Student: The target is protein-disulfide reductase from Macrostomum lignano: MSAKITPLSLTVQDKARNVHKGSDVFKGKKIMLYFSAHWCPPCRTFTPALALFYEEAKASHPNLECVFVSCDRDEASMLSYFNESHGDYYVLPFNSEERTGLAKQYQVSGIPCLIVVDEEGKVLKPNAREDVQKGNFAAINQW

The starting minibinder is: GRRRRRFDAEEFIEQFLPYFRNYYERRRRERGLSDEEVNEDLTRKMRALFRRYVRAYDDYDDEVEEATFTYDGRTDTLTIRYRYAN

Computed backbone of the complex, before any changes:
């Protein structure tokens, strides 16, 4: 395993196509790392729930962030999916080495996968999908 | 090739009922909201969820428009009323 990938070390994009350094946007945050792809049918049903969860949760939990880590096969598919189905959060650029590096680091074996980490990449919640699916915003305090 | 299918409201309700229940219960705890106000808010917030759900599943045959969502906490029942775009 090479050097550890942390949210602080990432470069991410938002929906407006602005590029952000993780050190600017993830300090002091709980970050949902969301591994997903449009070709994956369970992902297509989970992503709308995550988008709504994020939008509602940000009001009471401004320390919550989310990064879409795409497993899509080409950039056009990733961006279309991000723009149409995801919440107003971040995505790793398609050509980023961290896309595959994060999946390896956290031993992601299937998608959708939702892992909550702190700014240094320490796992706070290994699987948060159920909390999101149930709209359980109080769970964020326990992550 | 794409395959088109109609929106299945029962499938949507089964998947999202726990979310709607928790959303309704949380909003009821907020002061000053009546059940009617909570359900109007539910409809506004859940339309975005609904549109994303339909768009994420781009093999639906007819686009569903104008969905309203009502959760009755006494019966734990979610009702969705919708129409198809022609």
């Amino acid at each position: 395993m090479s050097a550890k990938i942390t949210p602080l070390s990432l470069t991410v994009q938002d929906k407006a196509r602005n590029v952000h350094k993780g050190s600017d946007v993830f300090k002091g945050k709980k970050i949902m790392l969301y591994f997903s792809a449009h070709w994956c049918p369970p992902c297509r049903t989970f992503t709308p729930a995550l988008a709504l969860f994020y939008e509602e949760a940000k009001a009471s939990h401004p320390n919550l962030e989310c990064v879409f880590v795409s497993c899509d096969r080409d950039e056009a598919s990733m961006l279309s999916y991000f723009n149409e189905s995801h919440g107003d959060y971040y995505v790793l650029p398609f050509n980023s080495e961290e896309r595959t590096g994060l999946a390896k680091q956290y031993q992601v074996s299937g998608i959708p996968c939702l892992i909550v980490v702190d700014e240094e990449g320490k796992v706070l919640k290994p699987n948060a999908r159920e909390d999101v699916q149930k709209g359980n915003f109080a769970a964020i305090n326990q992550w | 090739g794409r395959r088109r299918r109609r929106f299945d409201a029962e499938e949507f309700i089964e998947q999202f009922l726990p979310y709607f229940r928790n959303y309704y219960e949380r909003r009821r705890r907020e002061r000053g909201l009546s059940d009617e106000e909570v359900n109007e808010d539910l409809t506004r917030k859940m339309r975005a969820l609904f549109r994303r759900y339909v768009r994420a599943y781009d093999d639906y045959d007819d686009e569903v428009e104008e969905a309203t969502f009502t959760y009755d906490g006494r019966t734990d029942t979610l009702t969705i009323r919708y129409r198809y775009a022609n």

Tutor: Every structure here is a computed model, and every verdict on binding is a prediction drawn from it rather than a measurement.

Student: Does Tyr19Lys/Tyr53Leu make a better binder? In the binder's first helix, Tyr19 rests against the target's Leu52, Lys134, Gly135 and Phe137. In its second, Tyr53 touches the target's Thr45 and Pro48.

Tutor: No, it is predicted to be worse, with no reliable bound structure. Both helices lose an aromatic ring, and lysine probably suits that partly nonpolar patch poorly. The starting design remains the parent, the one we build on.

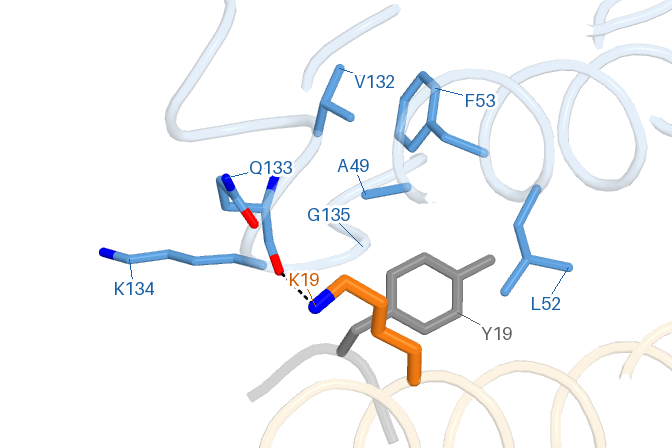
Tyr19Lys near target Leu52, Lys134 and Gly135, with the old side chain gray, the new one orange and target residues blue. Dashes in these pictures mark polar contacts in a single prediction; the text follows the consensus of the predictions, so the two can differ.

Student: Tell me whether Arg26Ala/Arg52Val/Tyr53Glu affects binding. Besides replacing Tyr53, it removes Arg26, which pairs with target Glu56 and touches Phe137, and Arg52, which pairs with target Glu55 and touches Pro48, Ala51 and Ser85.

Tutor: It seems to: predicted binding weakens, and the binder's placement becomes uncertain. Losing salt bridges while putting a carboxylate near a nonpolar surface could explain it, but the effects can't be separated.

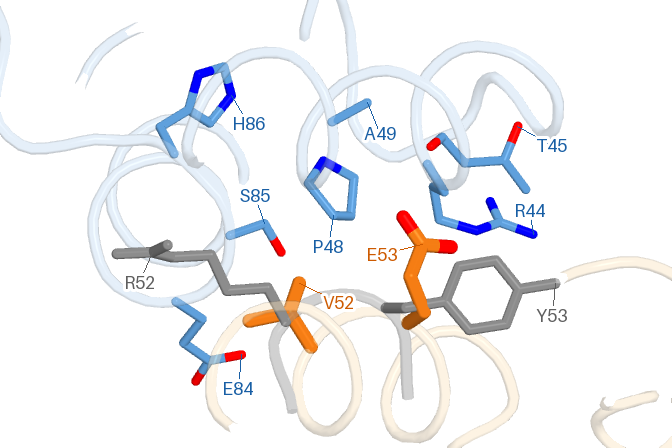
Arg52Val/Tyr53Glu laid onto the parent's pose, near target Thr45, Pro48 and Glu84.

Student: Is binding worse or better with Pro18Asp/Arg52Ala? Pro18, in the first helix, touches target Lys134, and Arg52 has that bridge to target Glu55.

Tutor: Better, by prediction, so this becomes the parent. Asp18 still touches target Lys134, while Ala52 keeps only target Pro48. Binder Tyr19 gains a hydrogen bond to the backbone of target Phe53, though it leaves Phe137. Removing a proline may relax the helix, and trimming the arginine may let the binder resettle. Either change could be responsible.

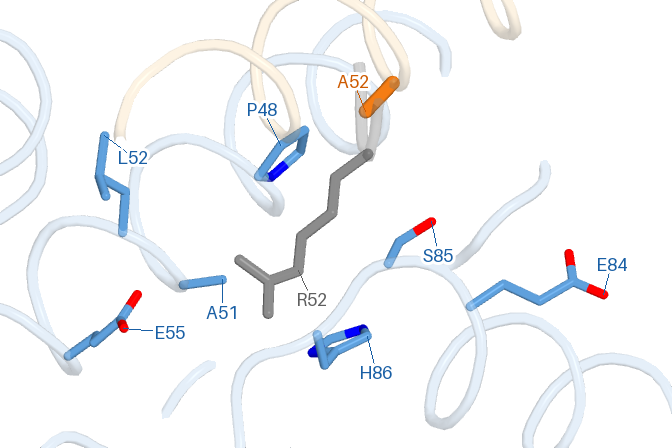
Arg52Ala near target Pro48, Ala51 and Glu55.

Student: Does Tyr23Trp/Met46Leu improve on that? Tyr23 lies against target Glu56, and Met46 against target Leu52.

Tutor: No, it is predicted to be far worse, and no convincing complex forms. Tryptophan may be too bulky there, or branched leucine may fit less easily than flexible methionine.

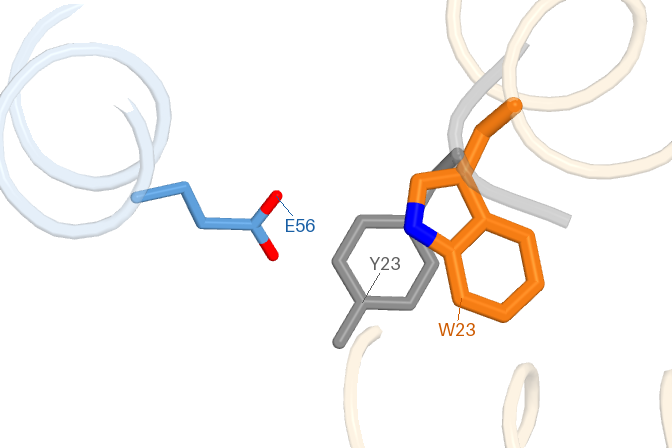
Tyr23Trp beside target Glu56.

Student: Tell me whether Tyr19Ile/Lys45Tyr matters. Tyr19 now sits among target Leu52, Phe53 and Gln133 through Gly135. Lys45, in the second helix, touches target Leu52 and pairs with Glu55 and Glu56.

Tutor: It seems to: modelled binding weakens sharply, leaving no dependable arrangement. Isoleucine can't supply tyrosine's side-chain hydrogen bond, and tyrosine can't supply lysine's charge, so both sites probably suffer.

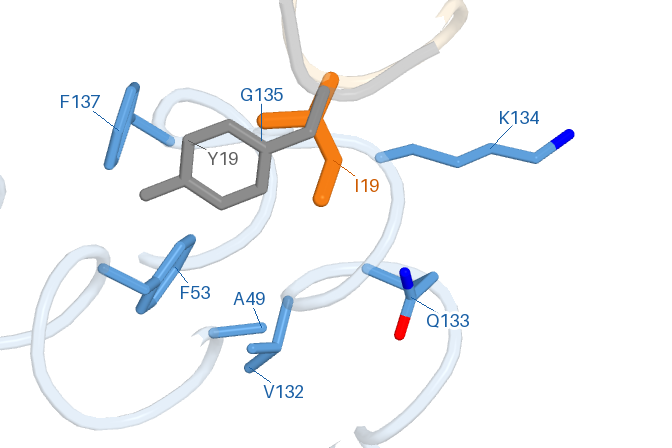
Tyr19Ile near target Phe53, Gln133 and Lys134.

Student: Is binding worse or better with Lys45Arg/Tyr53Phe/Tyr57Arg? Lys45 holds those glutamates, and both tyrosines touch target Thr45.

Tutor: Worse, the prediction says. Arg45 keeps the salt bridges but leaves target Leu52, Phe53 still touches target Thr45, and Arg57 finds no lasting partner. Binder Ala56 and Asp58 pick up target Arg44. Lost packing may outweigh those gains, though the contacts don't settle it.

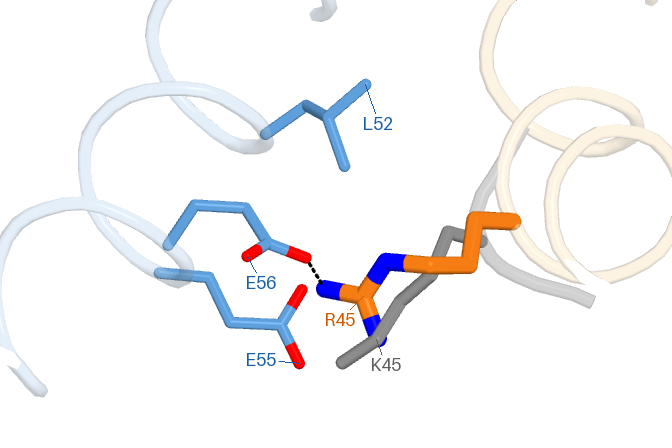
Lys45Arg near target Leu52, Glu55 and Glu56.

Student: Does Asn22Leu/Tyr23Asn/Tyr53Thr make a better binder? Asn22 hydrogen-bonds to the backbone of target Lys134, while the tyrosines touch target Glu56 and Thr45, respectively.

Tutor: No, a much worse one in the model, which can't place it with confidence. Leucine's side chain cannot hydrogen-bond, and both replacements for tyrosine are smaller, probably leaving gaps.

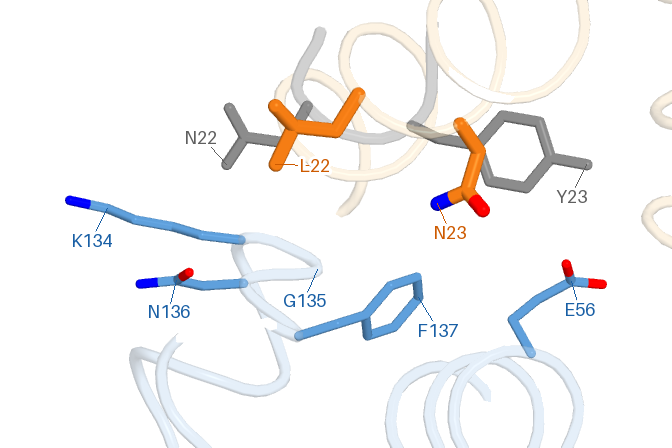
Asn22Leu/Tyr23Asn near target Glu56, Lys134 and Gly135.

Student: Tell me whether Leu49Ser/Tyr57Gln affects binding. Leu49, in the second helix, lies on target Pro48 and Ala49, and Tyr57 on target Thr45.

Tutor: It seems to: predicted binding drops steeply, with no trustworthy binding mode. Proline and alanine offer a nonpolar surface, which small, polar serine would be expected to cover poorly. Losing the Tyr57 ring may add to that.

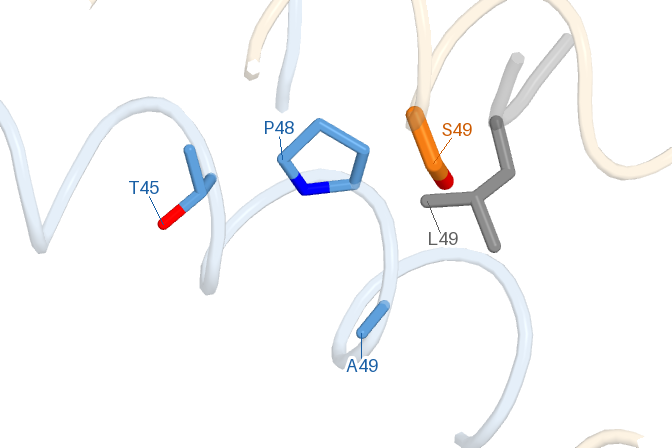
Leu49Ser near target Thr45, Pro48 and Ala49.

Student: Is binding worse or better with Asn22Arg/Arg26Gln? Asn22 has its backbone partner, and Arg26 now hydrogen-bonds to target Ser60 and touches Phe137.

Tutor: It is computed to be far worse, without a settled complex. Arginine may be too long to replace asparagine's close approach to the target loop, and glutamine may cover Phe137 less well.

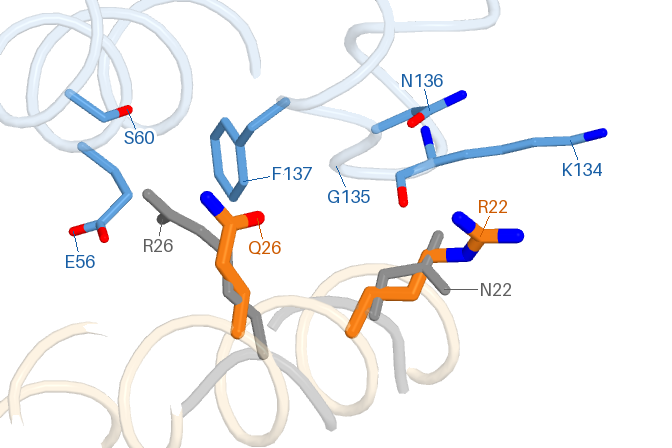
Asn22Arg/Arg26Gln near target Ser60, Lys134 and Phe137.

Student: Does Lys45Glu/Tyr53Phe/Tyr57Phe help? It replaces the lysine at target Glu55 and Glu56 and both tyrosines at target Thr45.

Tutor: No, predicted binding is much poorer, and the position is unresolved. Charge reversal is the likeliest cause, since Glu45 would face those acidic residues. Binder Phe53 kept its contact in an earlier variant, but the phenylalanines haven't been tested alone.

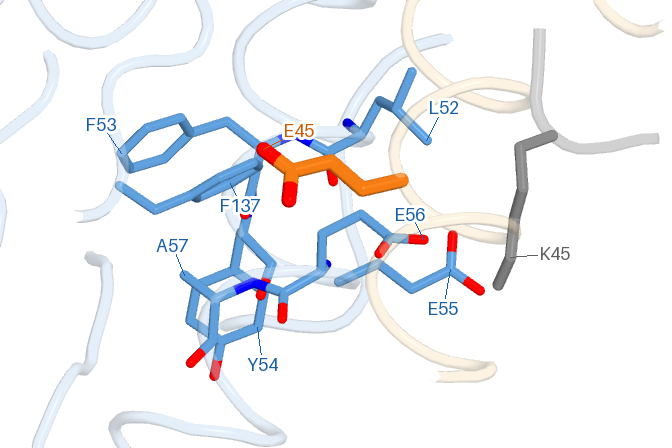
Lys45Glu laid onto the parent's pose, near target Leu52, Glu55 and Glu56.

Student: Tell me whether Tyr19Val/Lys45His/Ala56Trp affects binding. Tyr19 bonds to target Phe53, Lys45 pairs with the glutamates, and Ala56, late in the second helix, has no consistent contact.

Tutor: It seems to: expected binding falls greatly, and no clear pose emerges. Valine lacks tyrosine's reach, histidine is mostly uncharged at neutral pH, and tryptophan adds considerable bulk. Any of these could contribute.

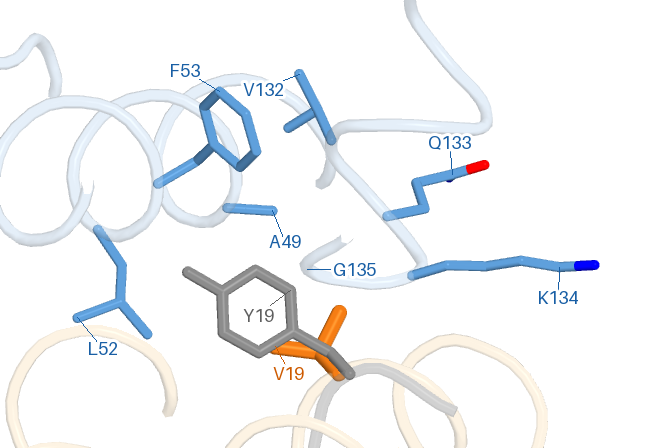
Tyr19Val near target Leu52, Phe53 and Lys134.

Student: Is binding worse or better with Asp18Tyr/Tyr23Asn? Asp18 touches target Lys134, and Tyr23 touches target Glu56.

Tutor: Far worse, as modelled, with no credible docking. Both variants containing Tyr23Asn have fared badly, which suggests that ring matters, although removing the negative charge beside Lys134 could also hurt.

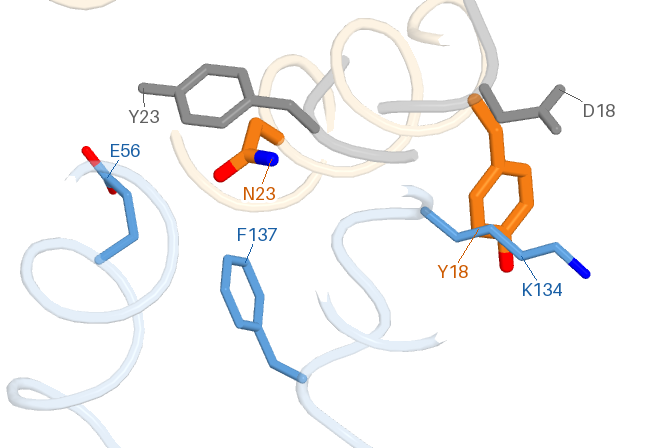
Asp18Tyr/Tyr23Asn near target Glu56, Lys134 and Phe137.

Student: Does Gln15Ser/Arg26Val/Leu49Val make a better binder? Gln15 hydrogen-bonds through its backbone to target Gln133, Arg26 reaches target Ser60 and Phe137, and Leu49 covers target Pro48 and Ala49.

Tutor: No, a worse one by prediction. Ser15 keeps the backbone bond, and Val49 touches target Pro48 and Leu52. But Val26 has no regular partner, and binder Tyr19 loses its bond to target Phe53. Those losses in the first helix plausibly explain the decline.

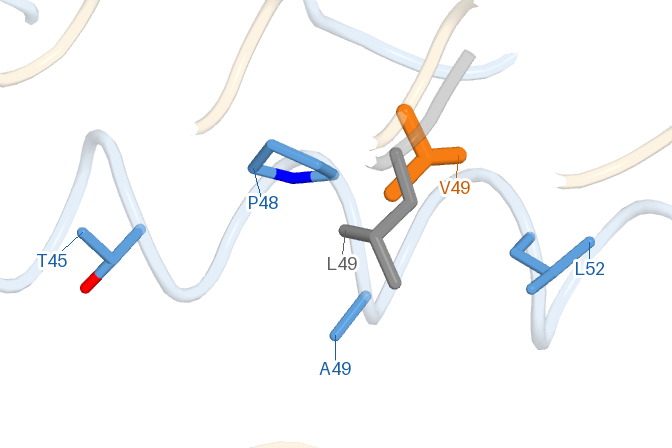
Leu49Val near target Pro48, Ala49 and Leu52.

Student: Tell me whether Arg26Thr/Ala56Leu/Tyr57Phe changes things. Arg26 meets target Ser60 and Phe137, Ala56 is essentially free, and Tyr57 meets target Thr45.

Tutor: It seems to: computed binding weakens, and the bound geometry is doubtful. Threonine, like valine, may be too short at position 26. The other changes' roles are unclear.

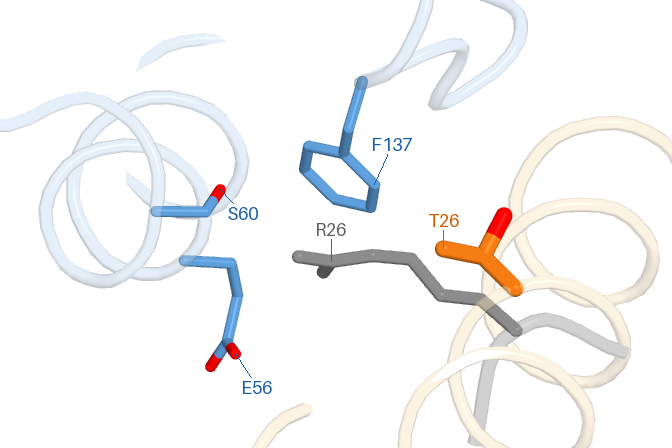
Arg26Thr near target Glu56, Ser60 and Phe137.

Student: Is binding worse or better with Asp18Glu/Tyr19Glu/Arg55Leu? Asp18 and Tyr19 lie against the target around Lys134, while Arg55 makes no persistent contact.

Tutor: Much worse in the prediction, with no well-defined complex. Tyr19Glu is the main suspect, because it would put a charge where a ring was tucked against the target, though it isn't isolated.

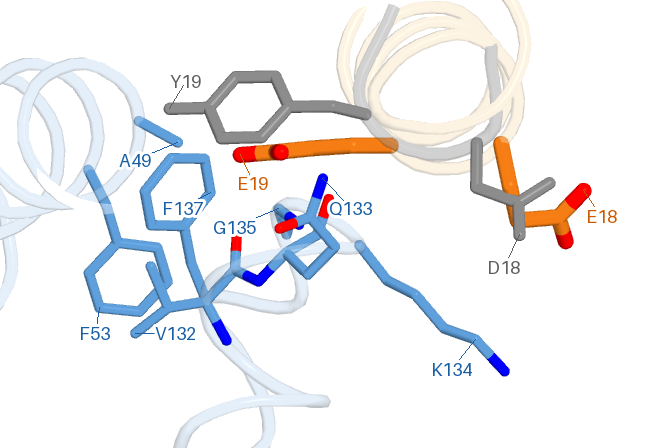
Asp18Glu/Tyr19Glu laid onto the parent's pose, near target Phe53, Gln133 and Lys134.

Student: Does Phe16Tyr/Arg26His/Ala56Val make a better binder? Phe16 only grazes target Thr45, Ala49 and Gln133, Arg26 meets target Ser60 and Phe137, and Ala56 has no steady partner.

Tutor: Yes, a far better one by prediction, and it becomes the parent. Tyr16 settles against target Gln133. His26 hydrogen-bonds to target Glu56 and Ser60 and lies against Glu56 and Phe137, as suits a polar ring. Val56 adds nonpolar contact with target Pro41 and Thr45. Binder Lys45 loses its bridge to target Glu56, among other shifts. Each new side chain engages the target, so the gain may be shared.

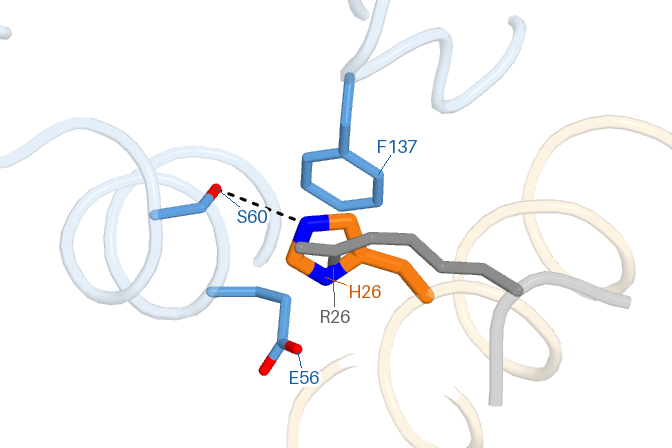
Arg26His near target Glu56, Ser60 and Phe137.

Student: Tell me whether Tyr19Phe/Asn22Gly/Ala48Arg affects binding. Tyr19 now hydrogen-bonds to the backbone of target Ala49 and Phe53, Asn22 bonds to target Lys134 and touches Gly135, and Ala48 just brushes target Pro48.

Tutor: It seems to: predicted binding weakens. Phe19 stays in the site and bonds backbone to backbone with target Gln133, but loses tyrosine's hydrogen bonds. Gly22 scarcely reaches the loop, and binder His26 loses its bond to target Ser60. Arg48 gains a salt bridge to target Glu55, apparently too little to compensate.

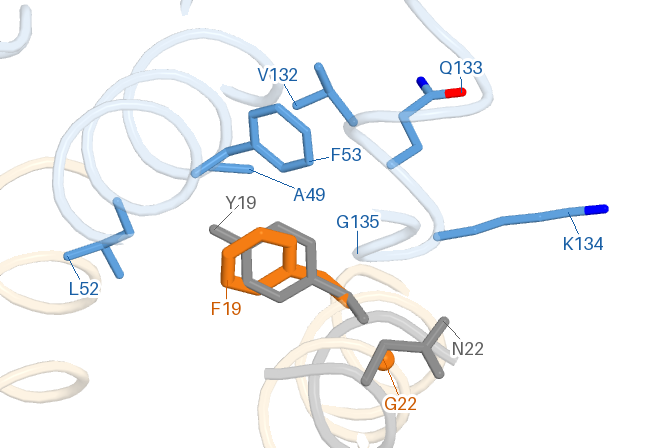
Tyr19Phe/Asn22Gly near target Ala49, Phe53, Lys134 and Gly135.

Student: Which design is best overall?

Tutor: The one carrying Phe16Tyr/Pro18Asp/Arg26His/Arg52Ala/Ala56Val. It has a confidently modelled interface and is predicted to bind far better than the start: GRRRRRFDAEEFIEQYLDYFRNYYEHRRRERGLSDEEVNEDLTRKMRALFRAYVRVYDDYDDEVEEATFTYDGRTDTLTIRYRYAN

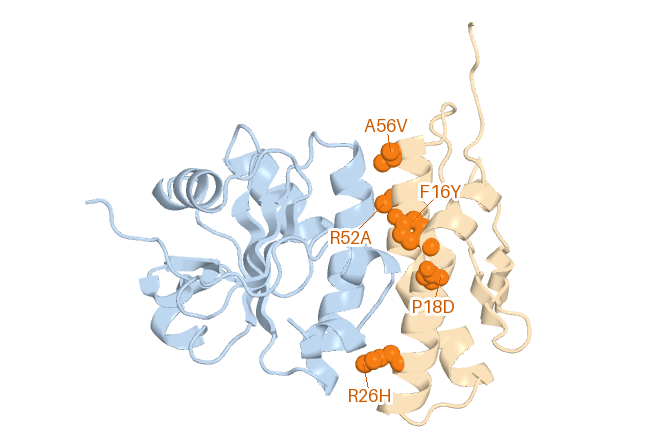
The final complex, with the target pale blue, the binder pale orange and side chains that differ from the start as orange spheres.

Student: What does this target want from a binder?

Tutor: The predictions favor two helices lying across the target's helical face and its loop at Gly135. On the first, they favor tyrosine at 19, with its ring against target Val132 through Gly135 and hydrogen bonds to the backbone of Ala49 and Phe53. Asn22 bonds to the backbone of target Lys134, with Asp18 alongside and Tyr16 on target Gln133. Tyr23 and His26 supply rings against target Glu56 and Phe137, and His26 also reaches target Ser60.

Positive side chains suit the acidic patch: binder Arg27 and Arg31 pair with target Glu56, and Lys45 with target Glu55. The second helix otherwise contributes mostly nonpolar packing, with Met46 on target Leu52, Leu49 on target Pro48 and Ala49, Tyr53 on target Thr45, and Val56 on target Pro41 and Thr45. Alanine appears sufficient at binder position 52.

The predictions argue against replacing Tyr19, Asn22 or Tyr23, putting short side chains at 26, removing the positive charge at 45, or making 49 small and polar. Every variant combined several changes, so these preferences for individual positions remain inferences.